Client: The target is the Activator of Hsp90 ATPase homologue 1/2-like C-terminal domain-containing protein from Paenibacillaceae.

Target sequence: MKELKYDFYVGGTPEQVWESLISPEMVKQIYYGSVIRSSFQIGERFEYVGPGAEGPETLHVFGTLLELTPQKALRFTHKVGPSYLKGGENHESRISWLLEPVGGCTKLTLLHDEWHPDDPSYGPSDNAWPQIMSNIKTLVETGRTLDFGSF

Starting minibinder: GKLTPEELAKVKELMKKAAKEDGIEVTDEEIQDFYEYERSGGGAEAKHFFFLILIFMRILLKRALREVRQ

Predicted structure:
């Protein structure tokens, strides 16, 4: 499977962009009420939990923390929570958030790789990451998330 | 605004076809629940989909609405 990779340039420091990836306050706004649940120790569990099918602390995503270098790299493995399985096997992939200062802004890279060819999340992820990253950029630069509208 | 039953049936057809092209099977019931969730303003509960798939479903819904309303 081809890796998914997106590079955005965010008007802010690496510290400000890093907060958007880690801070419960900012993560909650970007991830529709979900927050990270983790000891933040390499090799230990790394989870996104929040409102969902199994109540207010539904396990949405889980994996293992692979790298945590503040303001530079956040890397973890990724499996969907059990409420999303439809009789199939769960599949693992890897998510890397990479930050690099570029002049007065930060280059933010999302790399989502090591896909199993049967992972049904590939297509949905390819469609969703640009919206998530646009929302991160807007939140860091303006203090508000994007308005994608209602129906 | 609120879709007519005919419009909603067409939207469901379009969304199922598009989802299947990306390797995801969705049912009419799942789309109905998602549509009602989105019309209610969403709130804190994404009952059937985690945030990556939720965003994908929103993209599909907007695409389908555009086609139905041509």
């Amino acid at each position: 499977m081809k890796e998914l990779k997106y590079d955005f340039y965010v008007g802010g420091t690496p510290e400000q962009v890093w907060e958007s990836l880690i801070s419960p306050e900012m993560v909650k706004q970007i991830y529709y009420g979900s927050v990270i649940r983790s000891s933040f120790q390499i090799g230990e569990r790394f989870e996104y939990v929040g409102p969902g099918a199994e109540g207010p602390e539904t396990l949405h995503v889980f994996g293992t923390l692979l790298e945590l270098t503040p303001q530079k790299a956040l890397r973890f493995t990724h499996k969907v929570g059990p409420s999303y399985l439809k009789g199939g096997e769960n599949h693992e992939s890897r998510i890397s958030w990479l930050l690099e200062p570029v002049g007065g802004c930060t280059k933010l890279t999302l790399l989502h790789d090591e896909w199993h060819p049967d992972d049904p999340s590939y297509g949905p992820s390819d469609n969703a990451w640009p919206q998530i990253m646009s929302n991160i950029k807007t939140l860091v630069e303006t203090g508000r998330t994007l308005d994608f509208g209602s129906f | 605004g609120k879709l007519t039953p005919e419009e909603l049936a067409k939207v469901k057809e379009l969304m199922k076809k598009a989802a299947k092209e990306d390797g995801i099977e969705v049912t009419d019931e799942e789309i109905q629940d998602f549509y009602e969730y989105e019309r209610s303003g969403g709130g804190a509960e994404a009952k059937h989909f985690f945030f990556l798939i939720l965003i994908f479903m929103r993209i599909l819904l907007k695409r389908a609405l555009r086609e139905v309303r041509q």

Consultant: All structures and outcomes here are computed predictions, so experiments might show something different.

Client: For the first round, is F51Q/F56L in the binder worth it?

Consultant: Probably not; binding is predicted to fall. Both mutations remove aromatic rings from helix 3. Neither this variant nor the start can be placed reliably on the target, so contacts cannot explain the drop. The start remains the baseline.

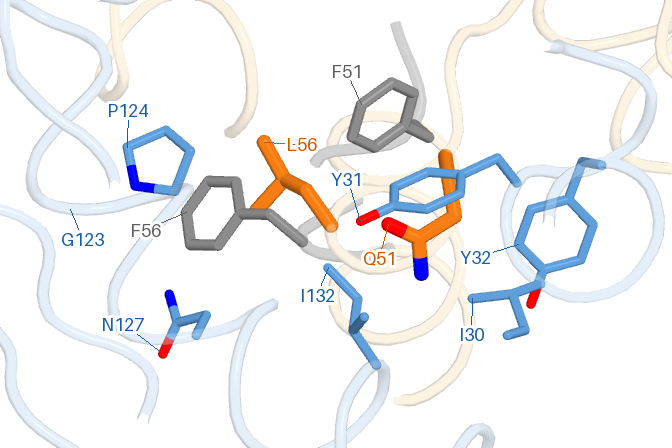
F51Q/F56L near target Y31, Y32, P124 and N127, with old side chains gray, new ones orange and target residues blue. The close-ups each come from a single predicted structure, whose polar contacts are dashed; a bond that most other predictions lack is treated as absent in the text.

Client: What is your verdict on I53Y/F56Y: a help, a hindrance, or neither?

Consultant: A large predicted help, and the new baseline. The binder now has a defined placement. On helix 3, Y53 hydrogen-bonds to the backbone of target P120 and rests against S121 and P124, while Y56 meets target P124 and N127. Tyrosine's ring and hydroxyl plausibly suit this partly polar surface, though neither mutation can take sole credit.

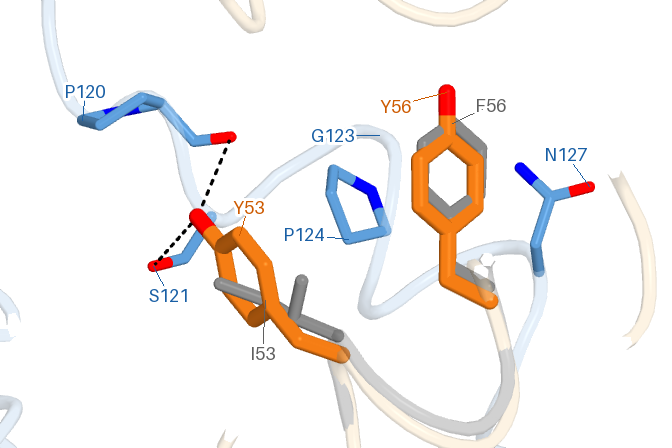
I53Y/F56Y beside target P120, S121, P124 and N127.

Client: Does L3F/F49W leave binding increased, decreased or unchanged?

Consultant: Decreased, in the prediction. Both are loop positions. F3 reaches target F151 where leucine has no steady partner, and W49 turns a glancing contact with target Y84 into a backbone hydrogen bond. However, binder K62 loses its bond to the target's F148 backbone, which may offset the gains.

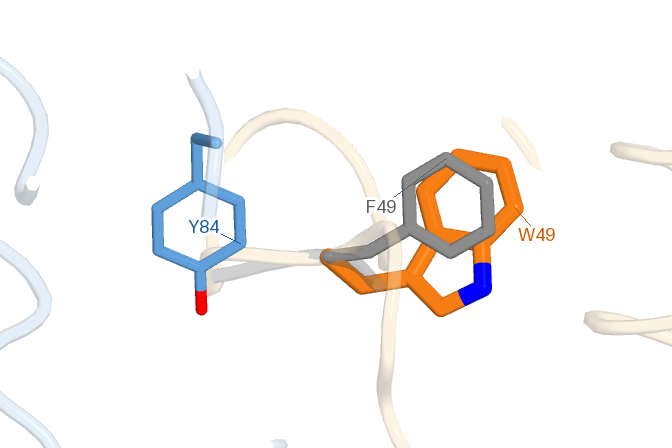
F49W beside target Y84.

Client: Does K47E/Y53F strengthen the binder's hold?

Consultant: No, predicted binding gets much weaker, and the placement becomes uncertain. F53 lacks the hydroxyl that bonds to target P120, while K47E reverses a loop charge at the fringe of target A53 and Y84. Losing the hydroxyl is a plausible cause, but either mutation could be responsible.

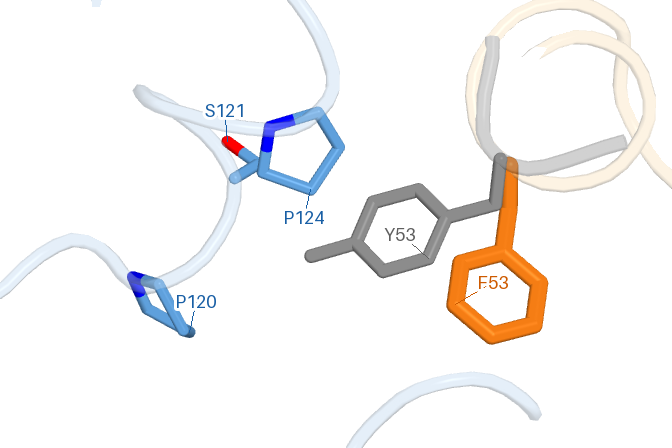
Y53F beside target P120, S121 and P124.

Client: Evaluate H48V: better binder, worse binder, or equivalent?

Consultant: A far worse binder is predicted, with no dependable placement. This loop histidine only grazes target Y84, so its contacts do not explain the loss. A beta-branched side chain may disturb the loop's shape.

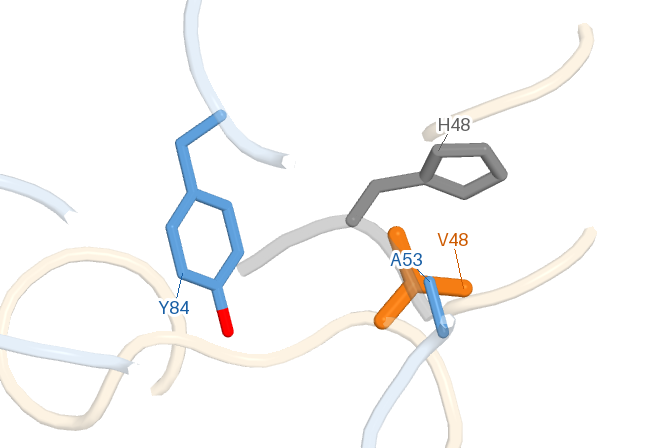
H48V laid onto the earlier design's pose, near target A53 and Y84.

Client: I'm thinking about R39L. Worth it?

Consultant: Probably, yes. A gain in binding is predicted, and it joins the baseline. Both side chains lie against target F151 from helix 2. Leucine likely suits that ring by offering a compact hydrophobic surface without arginine's charge and flexibility.

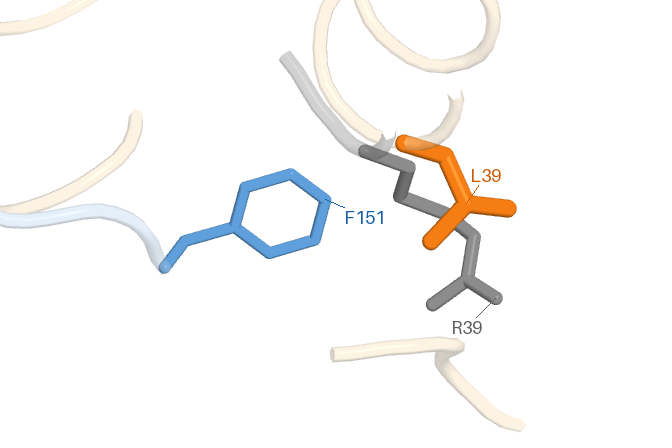
R39L beside target F151.

Client: Is E38M/F49Y a help, a hindrance, or neither?

Consultant: A large hindrance, by prediction. Position 38 in helix 2 still meets target F151, and loop residue Y49 only skims target H60 and Y84. Elsewhere, despite some new contacts, binder F51 leaves target S34, R58 stops packing against target Y32, and K62 loses its bond to target G149. The blame cannot be divided between the mutations.

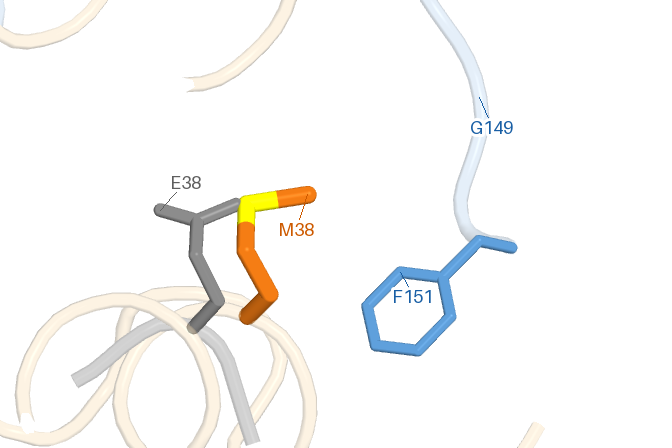
E38M beside target G149 and F151.

Client: How would you classify the effect of E45N on binding?

Consultant: Decreased, as modelled. The loop glutamate rests against target G52, whereas the shorter asparagine only brushes P51. Binder F50 gains a backbone bond to target Y84 while F51 loses target S34, suggesting an unfavorable shift of the loop.

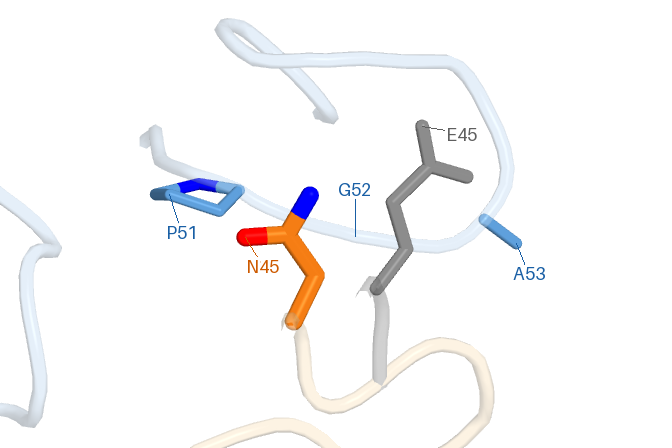
E45N beside target P51, G52 and A53.

Client: Does H48I tighten the hold?

Consultant: No, binding is expected to weaken greatly. Like histidine, isoleucine hardly reaches target Y84. Binder F49 and F50 gain backbone bonds to that tyrosine, but I24, F51 and Y53 lose interactions with target P120, S34 and S121, respectively. As with valine, beta-branching may reshape the loop.

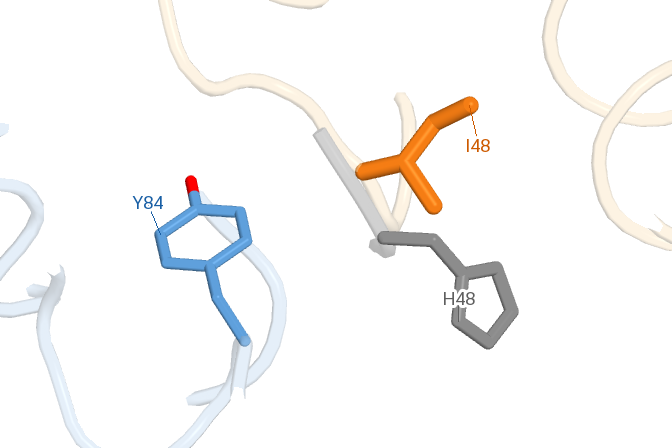
H48I beside target Y84.

Client: Is D22S/F51L better, worse or equivalent?

Consultant: Far worse in the prediction, with no reliable placement. D22 in helix 1 is only marginally in touch with target G123 and N127, but F51 nestles among target Y31, S34, Y48 and V61. Leucine may fill that aromatic pocket poorly, though D22S could contribute too.

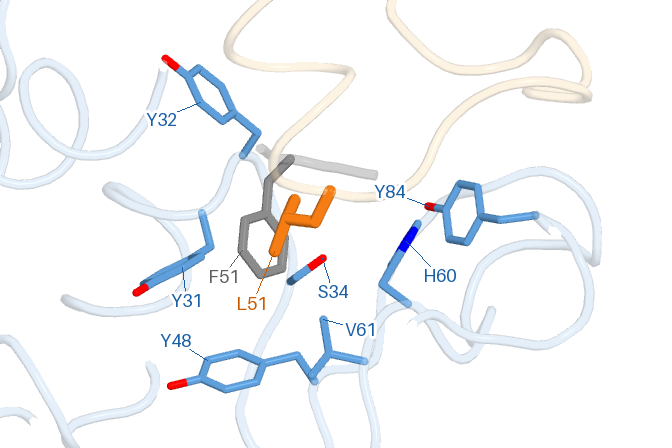
F51L among target Y31, S34, Y48 and V61.

Client: Would G1M be worth making?

Consultant: Probably not; binding is predicted to fall sharply. The binder's first residue keeps its backbone bond to target F151, which needs no side chain. Binder L52 loses target I132, and R58 loses its bond and packing with target Y32. Added bulk may shift the binder, but the link is indirect.

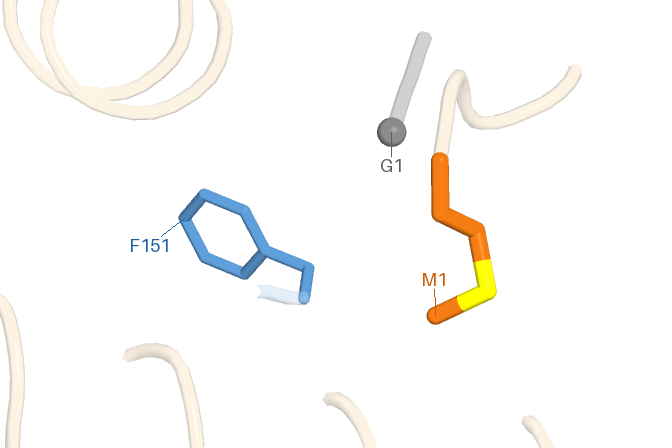
G1M beside target F151.

Client: Your verdict on I59T?

Consultant: Neither help nor hindrance is predicted, so the baseline keeps I59. Threonine preserves this helix 3 contact with target N127 and adds a hydrogen bond to it. Losses elsewhere, at target P120, S121 and I132, may cancel the benefit.

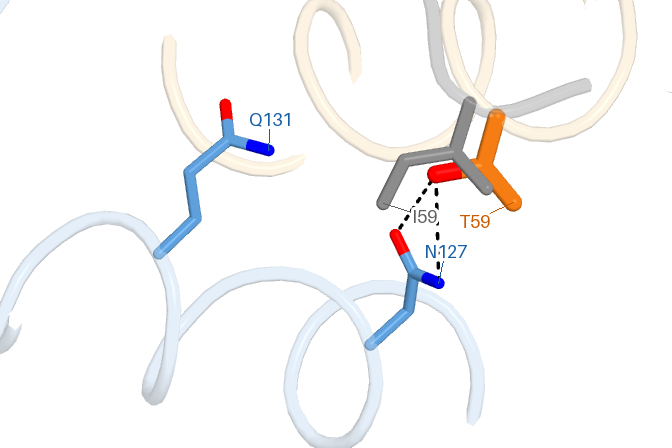
I59T beside target N127 and Q131.

Client: Classify binding with E38D/L54V: increased, decreased or unchanged?

Consultant: Greatly decreased, by prediction. D38 adds contact with target S150 and a bond to the F151 backbone, and V54 in helix 3 engages target Y32 more fully than leucine. Yet binder L39 loses target F151, I24 loses P120 and F51 loses S34. The new contacts may come at the expense of more useful ones.

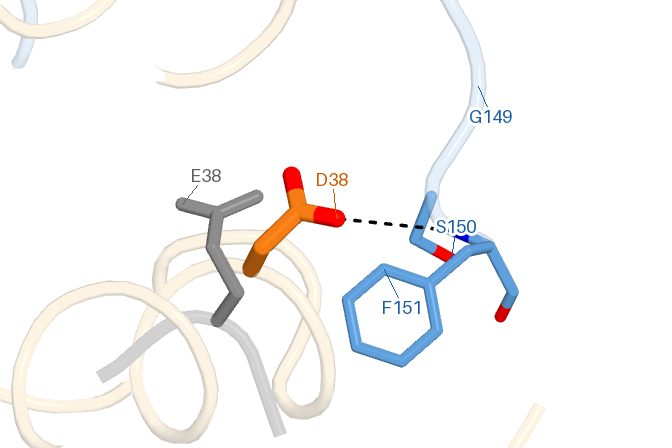
E38D beside target G149, S150 and F151.

Client: Does E30D/E45N strengthen binding?

Consultant: No, modelled binding is much weaker. D30 in helix 2 keeps the salt bridge to target K86, but binder E25 loses its backbone bond to that lysine, and N45 has no lasting contact. E45N is already unfavorable alone; the shorter acid may add to the cost by repositioning the lysine.

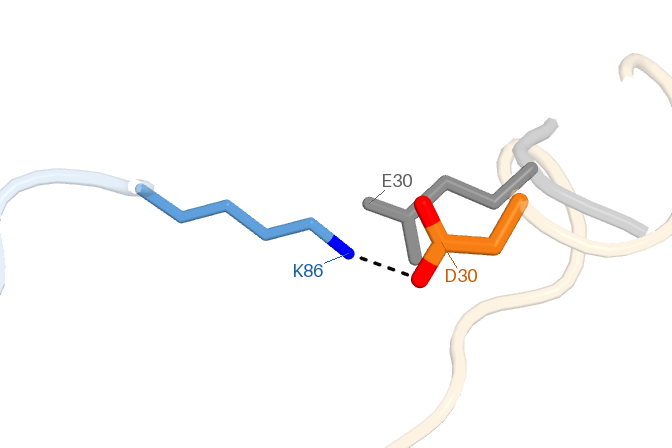
E30D beside target K86.

Client: Evaluate E25L/L39Q: better, worse or equivalent?

Consultant: A much worse binder is expected. Loop position 25 keeps its backbone bond to target K86, and Q39 still meets F151, while binder K62 loses its bond to target G149. A polar residue at 39 may suit the ring less well, as with arginine, but E25L also removes a charge near a target lysine.

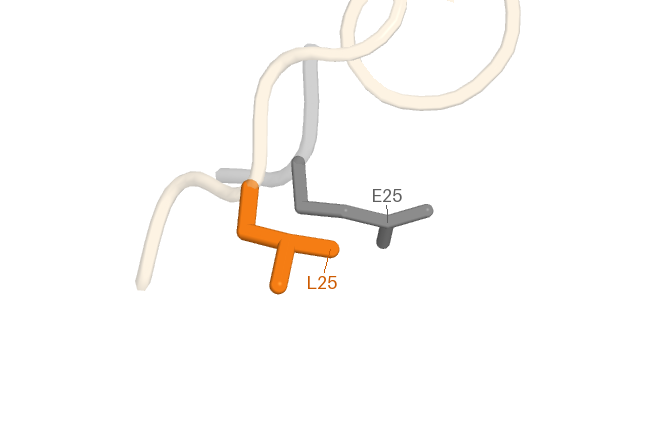
E25L, with no target residue close enough to be drawn.

Client: Is G1Y/E38I worth it?

Consultant: Probably not; a large fall in binding is predicted. Both new side chains touch target F151, but position 1 gives up its backbone bond there, and binder L39 loses the ring. Crowding around the target's last residue is a possible reason.

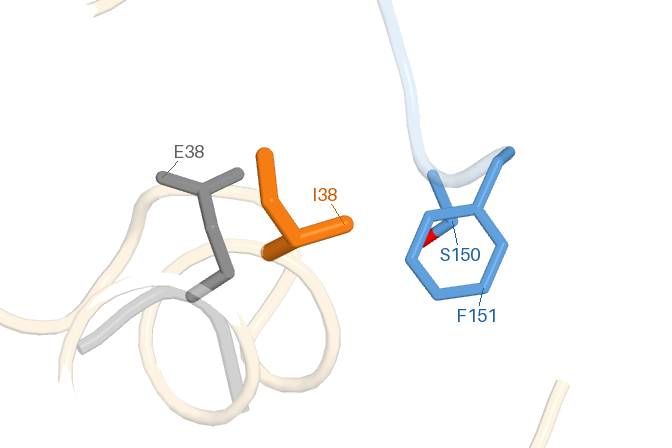
E38I beside target S150 and F151.

Client: Would K62N help, hinder, or do neither?

Consultant: It is predicted to hinder. From helix 3, lysine reaches the backbone of target F148 and G149 and hydrogen-bonds to both. Asparagine makes no stable contact, presumably because it is too short.

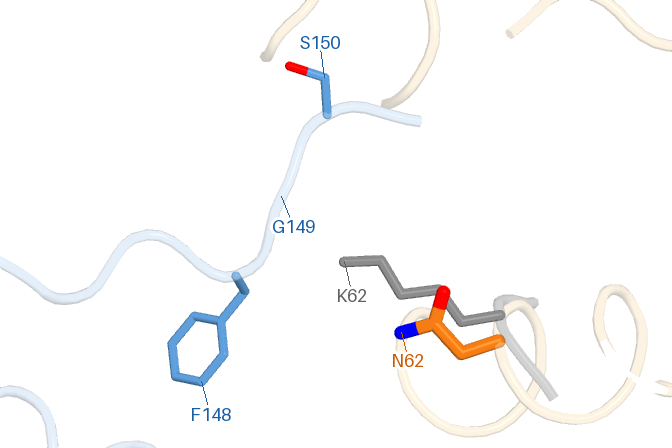
K62N beside target F148, G149 and S150.

Client: With I24Y, is binding increased, decreased or unchanged?

Consultant: Increased, as computed, making this the baseline. The loop isoleucine lies against target P120 and P124. Tyrosine keeps P124 and trades P120 for packing and a hydrogen bond with target K86, probably tying the two patches together. Binder F51 also gains target Y32, and L52 exchanges target I132 for P124 and S125.

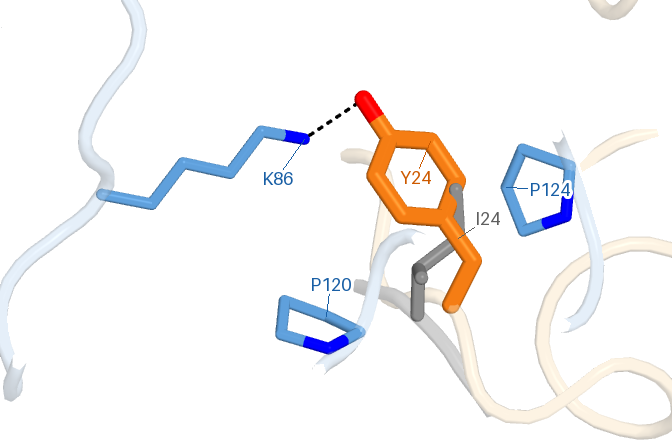
I24Y beside target K86, P120 and P124.

Client: Does Y24E strengthen the hold?

Consultant: No, predicted binding gets far weaker. Glutamate retains target P124 but loses both interactions with K86, forming no salt bridge despite its charge. Binder F50 also loses target V61, and F51 loses Y32 and S34. The ring's reach and shape seem to matter more than an opposite charge.

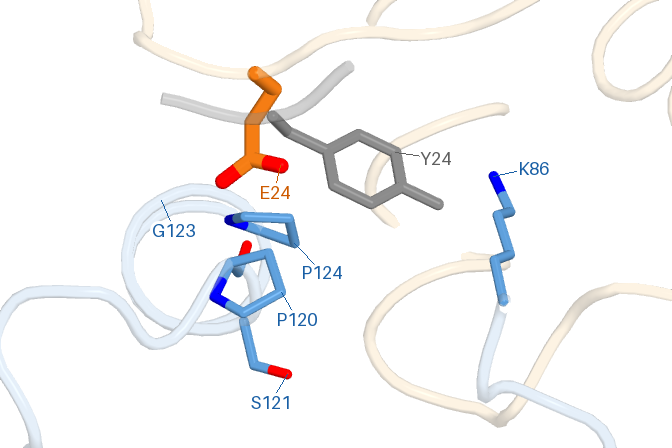
Y24E beside target K86, P120 and P124.

Client: Which design comes out best overall?

Consultant: The one carrying I24Y/R39L/I53Y/F56Y. It is predicted to bind far better than the start, with a confidently modelled interface.

Final sequence: GKLTPEELAKVKELMKKAAKEDGYEVTDEEIQDFYEYELSGGGAEAKHFFFLYLIYMRILLKRALREVRQ

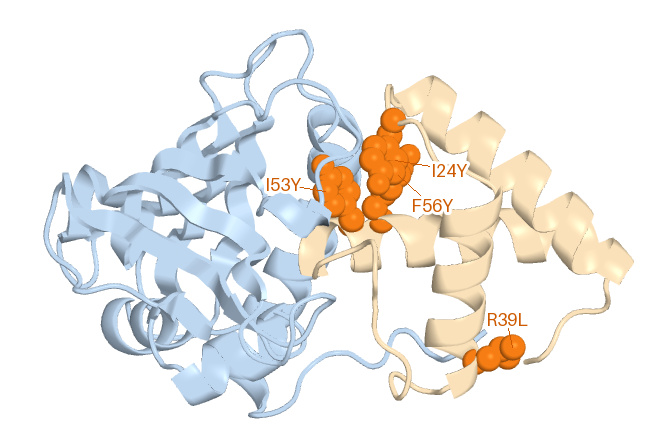
The final complex, with the target pale blue, the binder pale orange and side chains that differ from the start as orange spheres.

Client: What does this target want from a binder?

Consultant: The predictions favor a hydrophobic center on and just before helix 3. Binder F50 sits against target H60, V61, V80 and Y84, and F51 among Y31, Y32, S34 and Y48. Binder L52, I55 and I59 cover the target helix from P124 to I132, with threonine tolerated at 59. Around target P124, they favor tyrosines at binder 24, 53 and 56. Target K86 is held by Y24, the E25 backbone and E30.

At the target's tail, they favor leucine at binder 39 against F151, alongside Y35, E38, L61 and L65. Glycine suits position 1, and a long lysine at 62 reaches the target backbone.

They disfavor beta-branched residues at binder 48, bulk at 1, glutamate at 24 and asparagine at 45 or 62. Replacing E38, F49 or F51 also looks risky, though that evidence comes only from paired mutations. An extra hydrogen bond, such as one from the binder's loop backbone to target Y84, brings no predicted gain when established contacts are lost along with it.